Designing a minibinder against a plant Sm domain protein

The starting design is an 87-residue helical minibinder that lays its second helix across the target, an Sm domain-containing protein from flowering plants (Mesangiospermae). Nothing here is measured: every structure and outcome is a computed prediction.

Target: MSSGGAEKASGGVGGGSVKTPADFLKSIRGRPVVVKLNSGVDYRGILACLDGYMNIAMEQTEEYVNGQLKNKYGDAFIRGNNVLYISTSKRTLGDGA

Starting design: SVRIIRARIREIEKMLREAEGDPDALEEVLENIILALIRAIYLGIMKKKTEKLLYKALEEYGKSSPPSKKELKKLIREFKRILREAQ

In silico complex, binder last:
């Protein structure tokens, strides 16, 4: 018995309508992420907004330095020029460390 | 500017090696390639060529199946070529 009534809401099921950079940026909003900065600092939280300059608004944000929790923020803003990469992987977020 | 994107490419290559065929990990690699391409365009790095590659990556992302390691390596190789031309 196979039921495939999946909607494109969370990744991994069907490609859907991601055709433009703006579509892509919308598709990753609301996901838990790790944002690594060029300085080596990691921010962990929920991706609220991301633009083409890689400016990032995050919620429930925690700052990690050398794997150690340094601070907790509510809403945080990260300038795109400081961003090295963004990880949305379950592996990365599931590690907790 | 090109230096920043090269650093991201090195991290993406590490992610690809560690993915080992995991479809979720391969999709994450593609997502980060797309993010790096978007940033390169906003930094003004070979804007036309970078945009052409970005739309190829988005086309791959829009497919219903996860990207293959072969396709991801091809995208990375083309991105690195653009960066070399930008220097």
């Amino acid at each position: 018995m196979s039921s495939g009534g999946a909607e494109k809401a969370s990744g991994g099921v069907g490609g859907g309508s991601v055709k433009t950079p703006a579509d892509f940026l919308k598709s990753i909003r609301g996901r838990p992420v790790v944002v690594k900065l060029n300085s080596g600092v990691d921010y962990r939280g929920i991706l609220a907004c991301l633009d083409g300059y890689m400016n990032i608004a995050m919620e429930q944000t925690e700052e990690y330095v050398n794997g150690q929790l340094k601070n907790k923020y509510g809403d945080a803003f990260i300038r795109g020029n400081n961003v090295l990469y963004i990880s949305t992987s379950k592996r990365t977020l599931g590690d907790g460390a | 500017s090109v230096r920043i994107i090269r650093a991201r490419i090195r991290e993406i290559e590490k992610m690809l090696r560690e993915a080992e065929g995991d479809p979720d990990a391969l999709e994450e690699v593609l997502e980060n390639i797309i993010l790096a391409l978007i940033r390169a365009i906003y930094l003004g790095i070979m804007k036309k060529k970078t945009e052409k590659l970005l739309y190829k990556a988005l086309e791959e992302y829009g497919k219903s199946s996860p990207p293959s390691k072969k396709e991801l390596k091809k995208l990375i190789r083309e991105f690195k070529r653009i960066l070399r031309e930008a220097q």

On helix 2, binder I34, L35 and I38 cover a nonpolar patch formed by target P21, F24, L25, M54 and I86, flanked by polar contacts from binder E28, E31, N32 and R39. Helix 1 meets the target strand at L84 and Y85, and helix 3 rests against target V18, T20, P21 and F24. Each design alters the best one so far, called the working design.

1. Problem: Assess whether E28R with L35Q damages binding. Solution: It does; predicted binding suffers, and both are dropped. Binder E28 normally hydrogen-bonds to target S87, T88 and S89, while L35 lies against target F24, M54 and I86. The new complex cannot be modelled reliably, so blaming the loss of these contacts is only an inference.

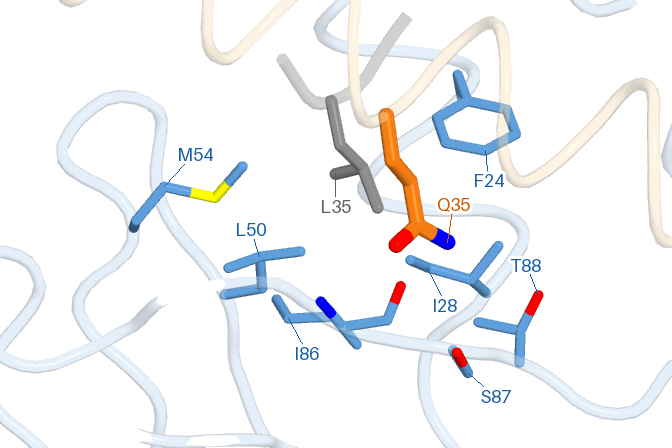
L35Q near target F24, M54 and I86, with the old side chain gray, the new one orange and target residues blue. Throughout, dashed lines are the polar contacts of just the one model drawn; only those that persist from model to model count as bonds in the text.

2. Problem: Is E31T with Y55D a neutral change for binding? Solution: Yes, it is predicted to be neutral, and the working design stays. Binder T31 still touches target F24 but loses the salt bridge to R31 and hydrogen bond to T88; binder D55 leaves target P21. The binder shifts, and new helix 1 contacts with target L84 and Y85 may compensate.

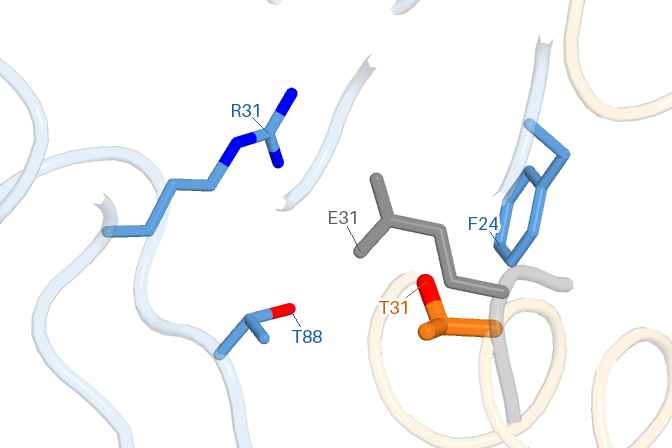
E31T beside target F24, R31 and T88.

3. Problem: Do D24E and I41Q make the association less stable? Solution: No, the modelled association becomes more stable, and both are kept. On helix 2, E24 only grazes target S89 and K90, and Q41 grazes target P21. Binder R8 gains contact with target M54, but the contacts offer no clear explanation.

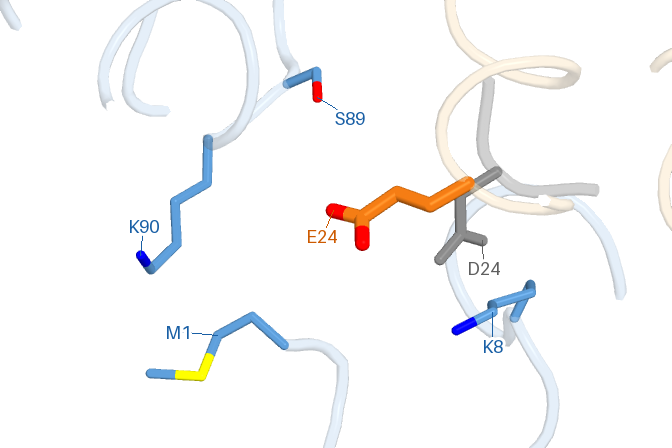
D24E near target S89 and K90.

4. Problem: Assess whether E24I with L35N harms binding. Solution: It does; computed binding weakens, and neither is kept. Binder I24 merely brushes target S89. Binder N35 holds target F24 but loses M54 and I86, suggesting that a small polar amide suits this nonpolar patch poorly.

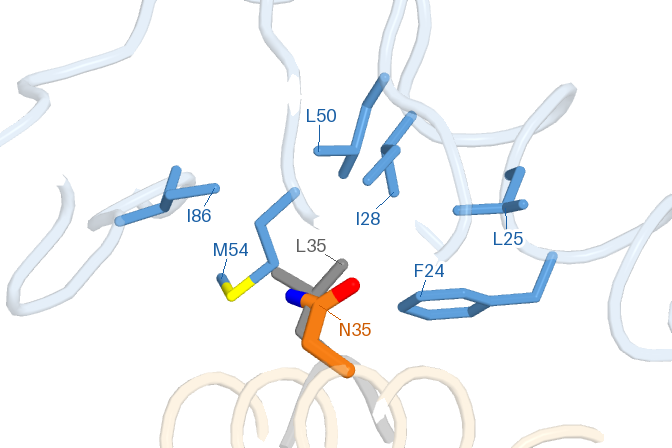
L35N facing target F24, M54 and I86.

5. Problem: Are P23Q and L35R neutral together? Solution: No, they are predicted to be detrimental and are discarded. Binder position 23 makes no lasting contact. Binder R35 retains leucine's partners and bonds to the backbone of target I86, but binder E31 loses its salt bridge to target R31. Placing a charge among nonpolar residues may cost more than the bond repays.

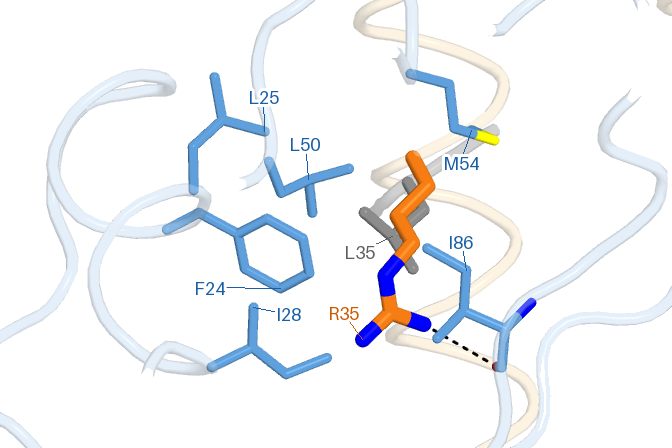
L35R among target F24, M54 and I86.

6. Problem: Do R6K, N32D and Y42F destabilize the association? Solution: No, predicted stability rises, and all three are kept. Binder D32 trades a bond to the backbone of target I86 for bonds to S87 and the T88 backbone. Binder F42 still rests on target G52 and Y53, and binder K6 has no stable partner. The pose shifts, and binder E24 pairs with target K90. No single replacement can be credited.

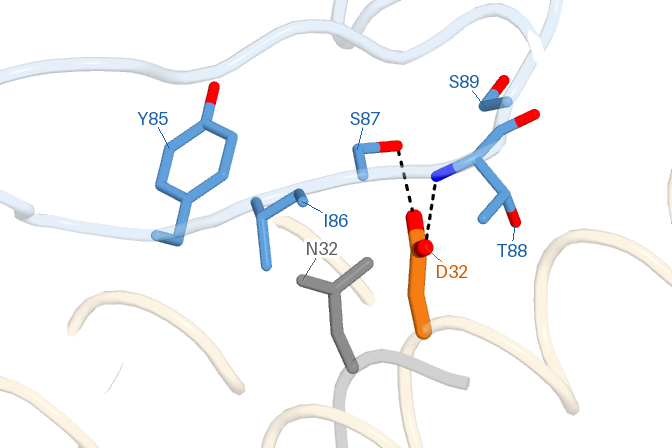
N32D alongside target I86, S87 and T88.

7. Problem: Assess whether D32H with Y55T damages binding. Solution: It does; predicted binding suffers greatly, and both are rejected. Binder H32 bonds to the backbone of target I86 instead of to S87 and T88. On helix 3, T55 loses tyrosine's packing against target T20 and P21. The binder moves, and its E24 separates from target K90.

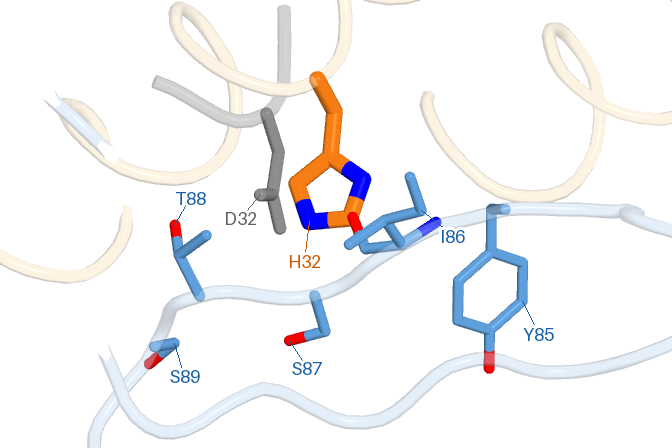
D32H beside target I86, S87 and T88.

8. Problem: Is E31L with D32R neutral for binding? Solution: No, it is strongly detrimental in the prediction and is dropped. Binder L31 keeps target F24 but cannot bond to R31 or T88. Binder R32 leaves target S87 and T88 to lean on Y85. Binder E28 picks up bonds to the vacated pair, apparently too little to compensate.

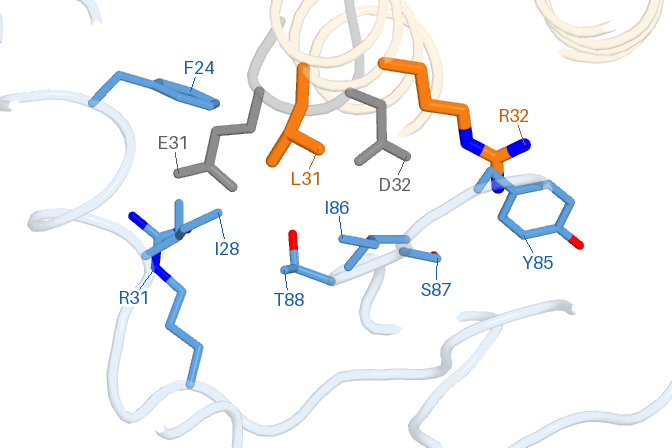
E31L and D32R near target F24, R31, Y85 and T88.

9. Problem: Do D32N and R39Q make the complex less stable? Solution: No, the modelled complex becomes far more stable, and both are kept. Binder N32 regains its bond to the backbone of target I86 and touches Y85. Binder Q39 stays on target M54 but gives up backbone bonds to V83 and L84. The shifted pose may suit helix 1: its R8 meets target M54 and L84, and its E11 forms a salt bridge with target K36.

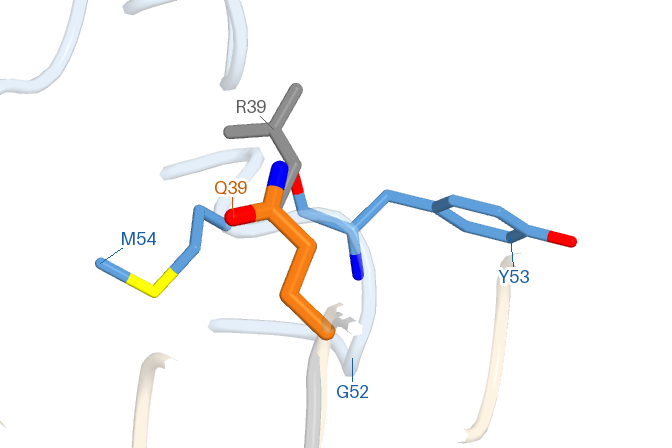
R39Q near target G52, Y53 and M54, with the old binder laid onto the new pose.

10. Problem: Assess whether N32F with L35W impairs binding. Solution: It does; expected binding falls sharply, and neither is kept. Binder F32 loses the bond to target I86. Binder W35 takes over that bond and also reaches target L25, I28 and L50, yet helix 1 loses contacts with target M54, K36 and Y85. The added bulk may disturb the surrounding fit.

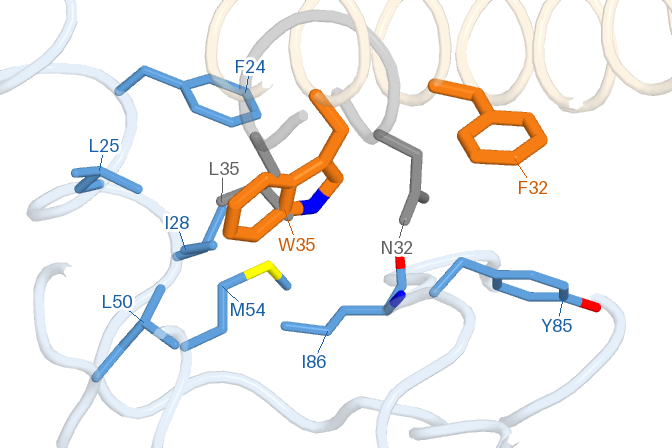
N32F and L35W among target F24, L50, Y85 and I86.

11. Problem: Is E27K with Q39R a neutral change? Solution: No, it is predicted to be very detrimental and is discarded. Binder K27 loses a faint contact with target K8. Binder R39 adds bonds to target G80 and N81, but helix 1 loses its salt bridge to target K36 and some packing on Y85, which may matter more.

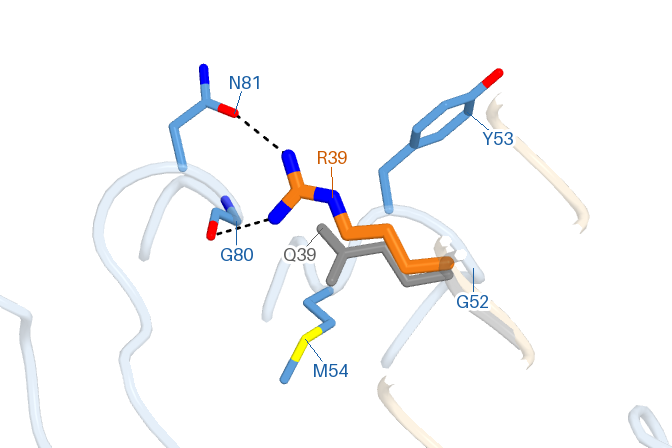
Q39R near target Y53, M54, G80 and N81.

12. Problem: Do R8K and A86M loosen the association? Solution: Yes, computed stability drops, and the working design stands. Binder K8 swaps packing against target M54 and L84 for backbone bonds to V83 and L84, and binder E11 loses its salt bridge to target K36. Binder M86, on helix 4, makes no lasting contact, so R8K is the likelier cause.

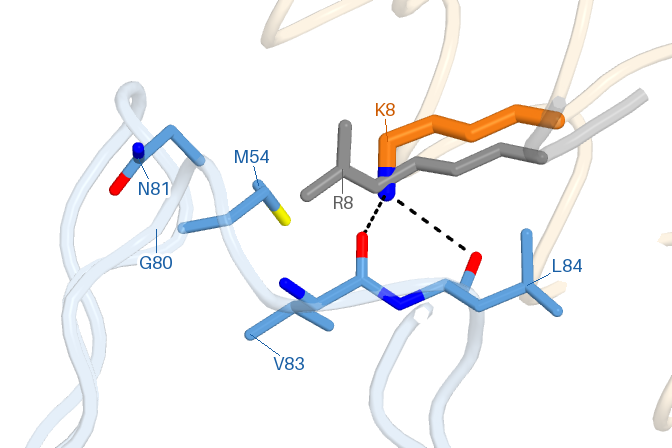
R8K beside target M54, V83 and L84.

13. Problem: Assess whether E24H with I34Q damages binding. Solution: It does; predicted binding suffers badly, and both are dropped. Binder H24 only skims target R91. Binder Q34 still meets target F24, though an amide probably covers that ring less well than isoleucine. Binder I12 and E28 also lose interactions with target Y85.

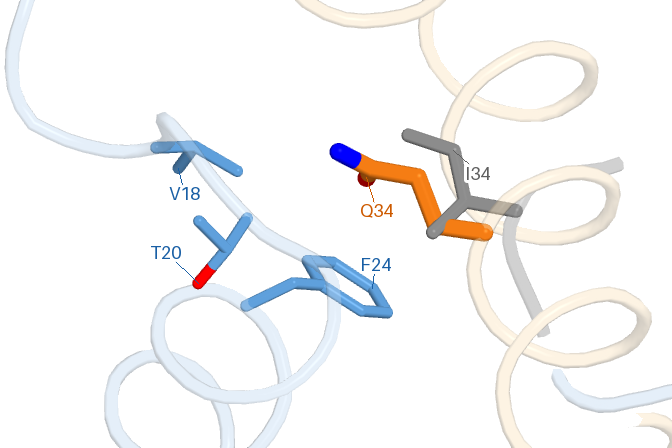
I34Q near target V18, T20 and F24.

14. Problem: Are M15D and G62Y neutral for binding? Solution: No, the modelled effect is detrimental, and neither is kept. On helix 3, Y62 reaches target K19, but on helix 1, D15 loses methionine's contact with target Y85, plausibly because a short, charged side chain suits the ring poorly. The pose shifts, costing binder R8 its packing and E11 its salt bridge.

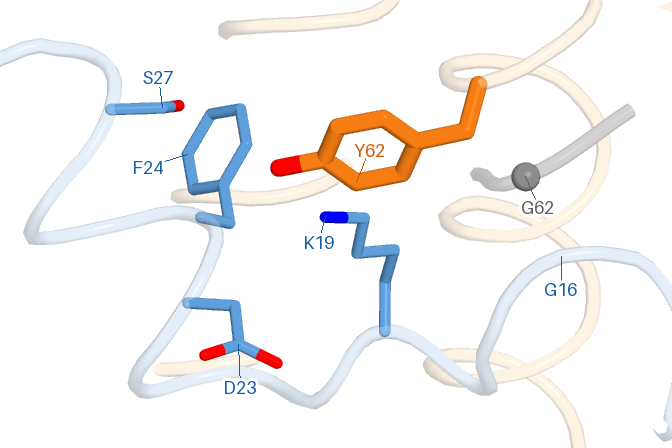
G62Y near target G16 and K19.

15. Problem: Do M15V and F42Q make the association less stable? Solution: No, it is predicted to become more stable, and both are kept. Binder V15 preserves nonpolar contact with target Y85. Binder Q42 still lies on target G52 and Y53, and its backbone now hydrogen-bonds to Y53. That bond may help, although binder Q39 loses touch with target M54.

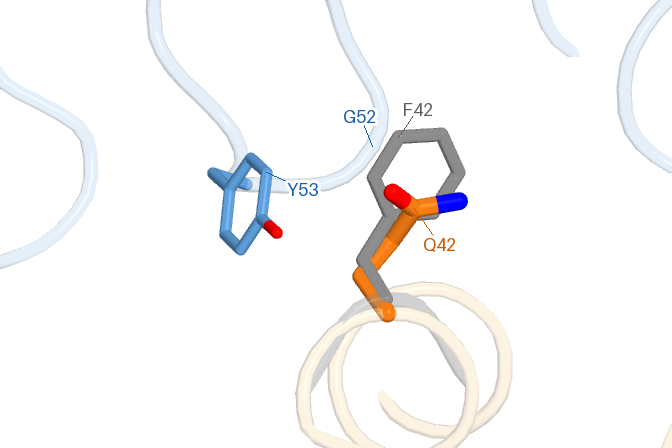
F42Q beside target G52 and Y53.

16. Problem: Assess whether N32H with I38M harms binding. Solution: It does; computed binding weakens greatly, and both are rejected. Binder H32 keeps the bond to target I86 and now packs against it, while binder L35 loses that contact. Binder M38 exchanges target G52 for F24. Helix 1 also loses packing, so crowding is a possible cause.

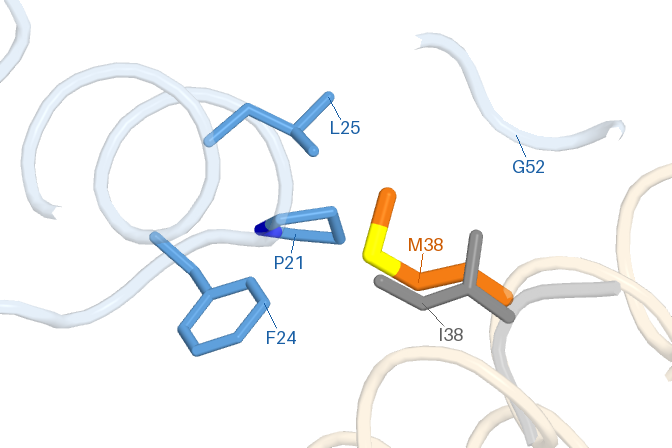
I38M among target P21, F24, L25 and G52.

The best overall is design 15, predicted to bind far better than the start. It carries R6K, M15V, D24E, R39Q, I41Q and Y42Q.

Final design: SVRIIKARIREIEKVLREAEGDPEALEEVLENIILALIQAQQLGIMKKKTEKLLYKALEEYGKSSPPSKKELKKLIREFKRILREAQ

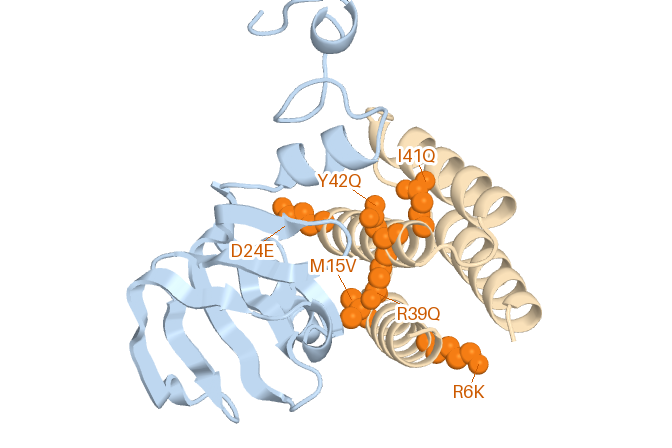
The final complex, with the target pale blue, the binder pale orange and side chains that differ from the start as orange spheres.

The predictions favor aliphatic side chains at binder positions 34, 35 and 38 over the nonpolar patch around target F24, backed by binder L58 and Y61. Leucine suits position 35, where designs with polar, charged or bulkier residues all fare worse. Position 32 favors a compact hydrogen-bonding residue, asparagine or aspartate, over histidine, arginine or phenylalanine.

On helix 1, the favored arrangement has binder R8 against target M54 and L84, binder E11 paired with target K36, and nonpolar binder residues 12 and 15 on target Y85. Glutamine serves well at binder positions 39 and 42. Because replacements come in groups, these preferences remain inferences. Above all, the predictions disfavor large side chains that gain local contacts while helix 1 loses its own.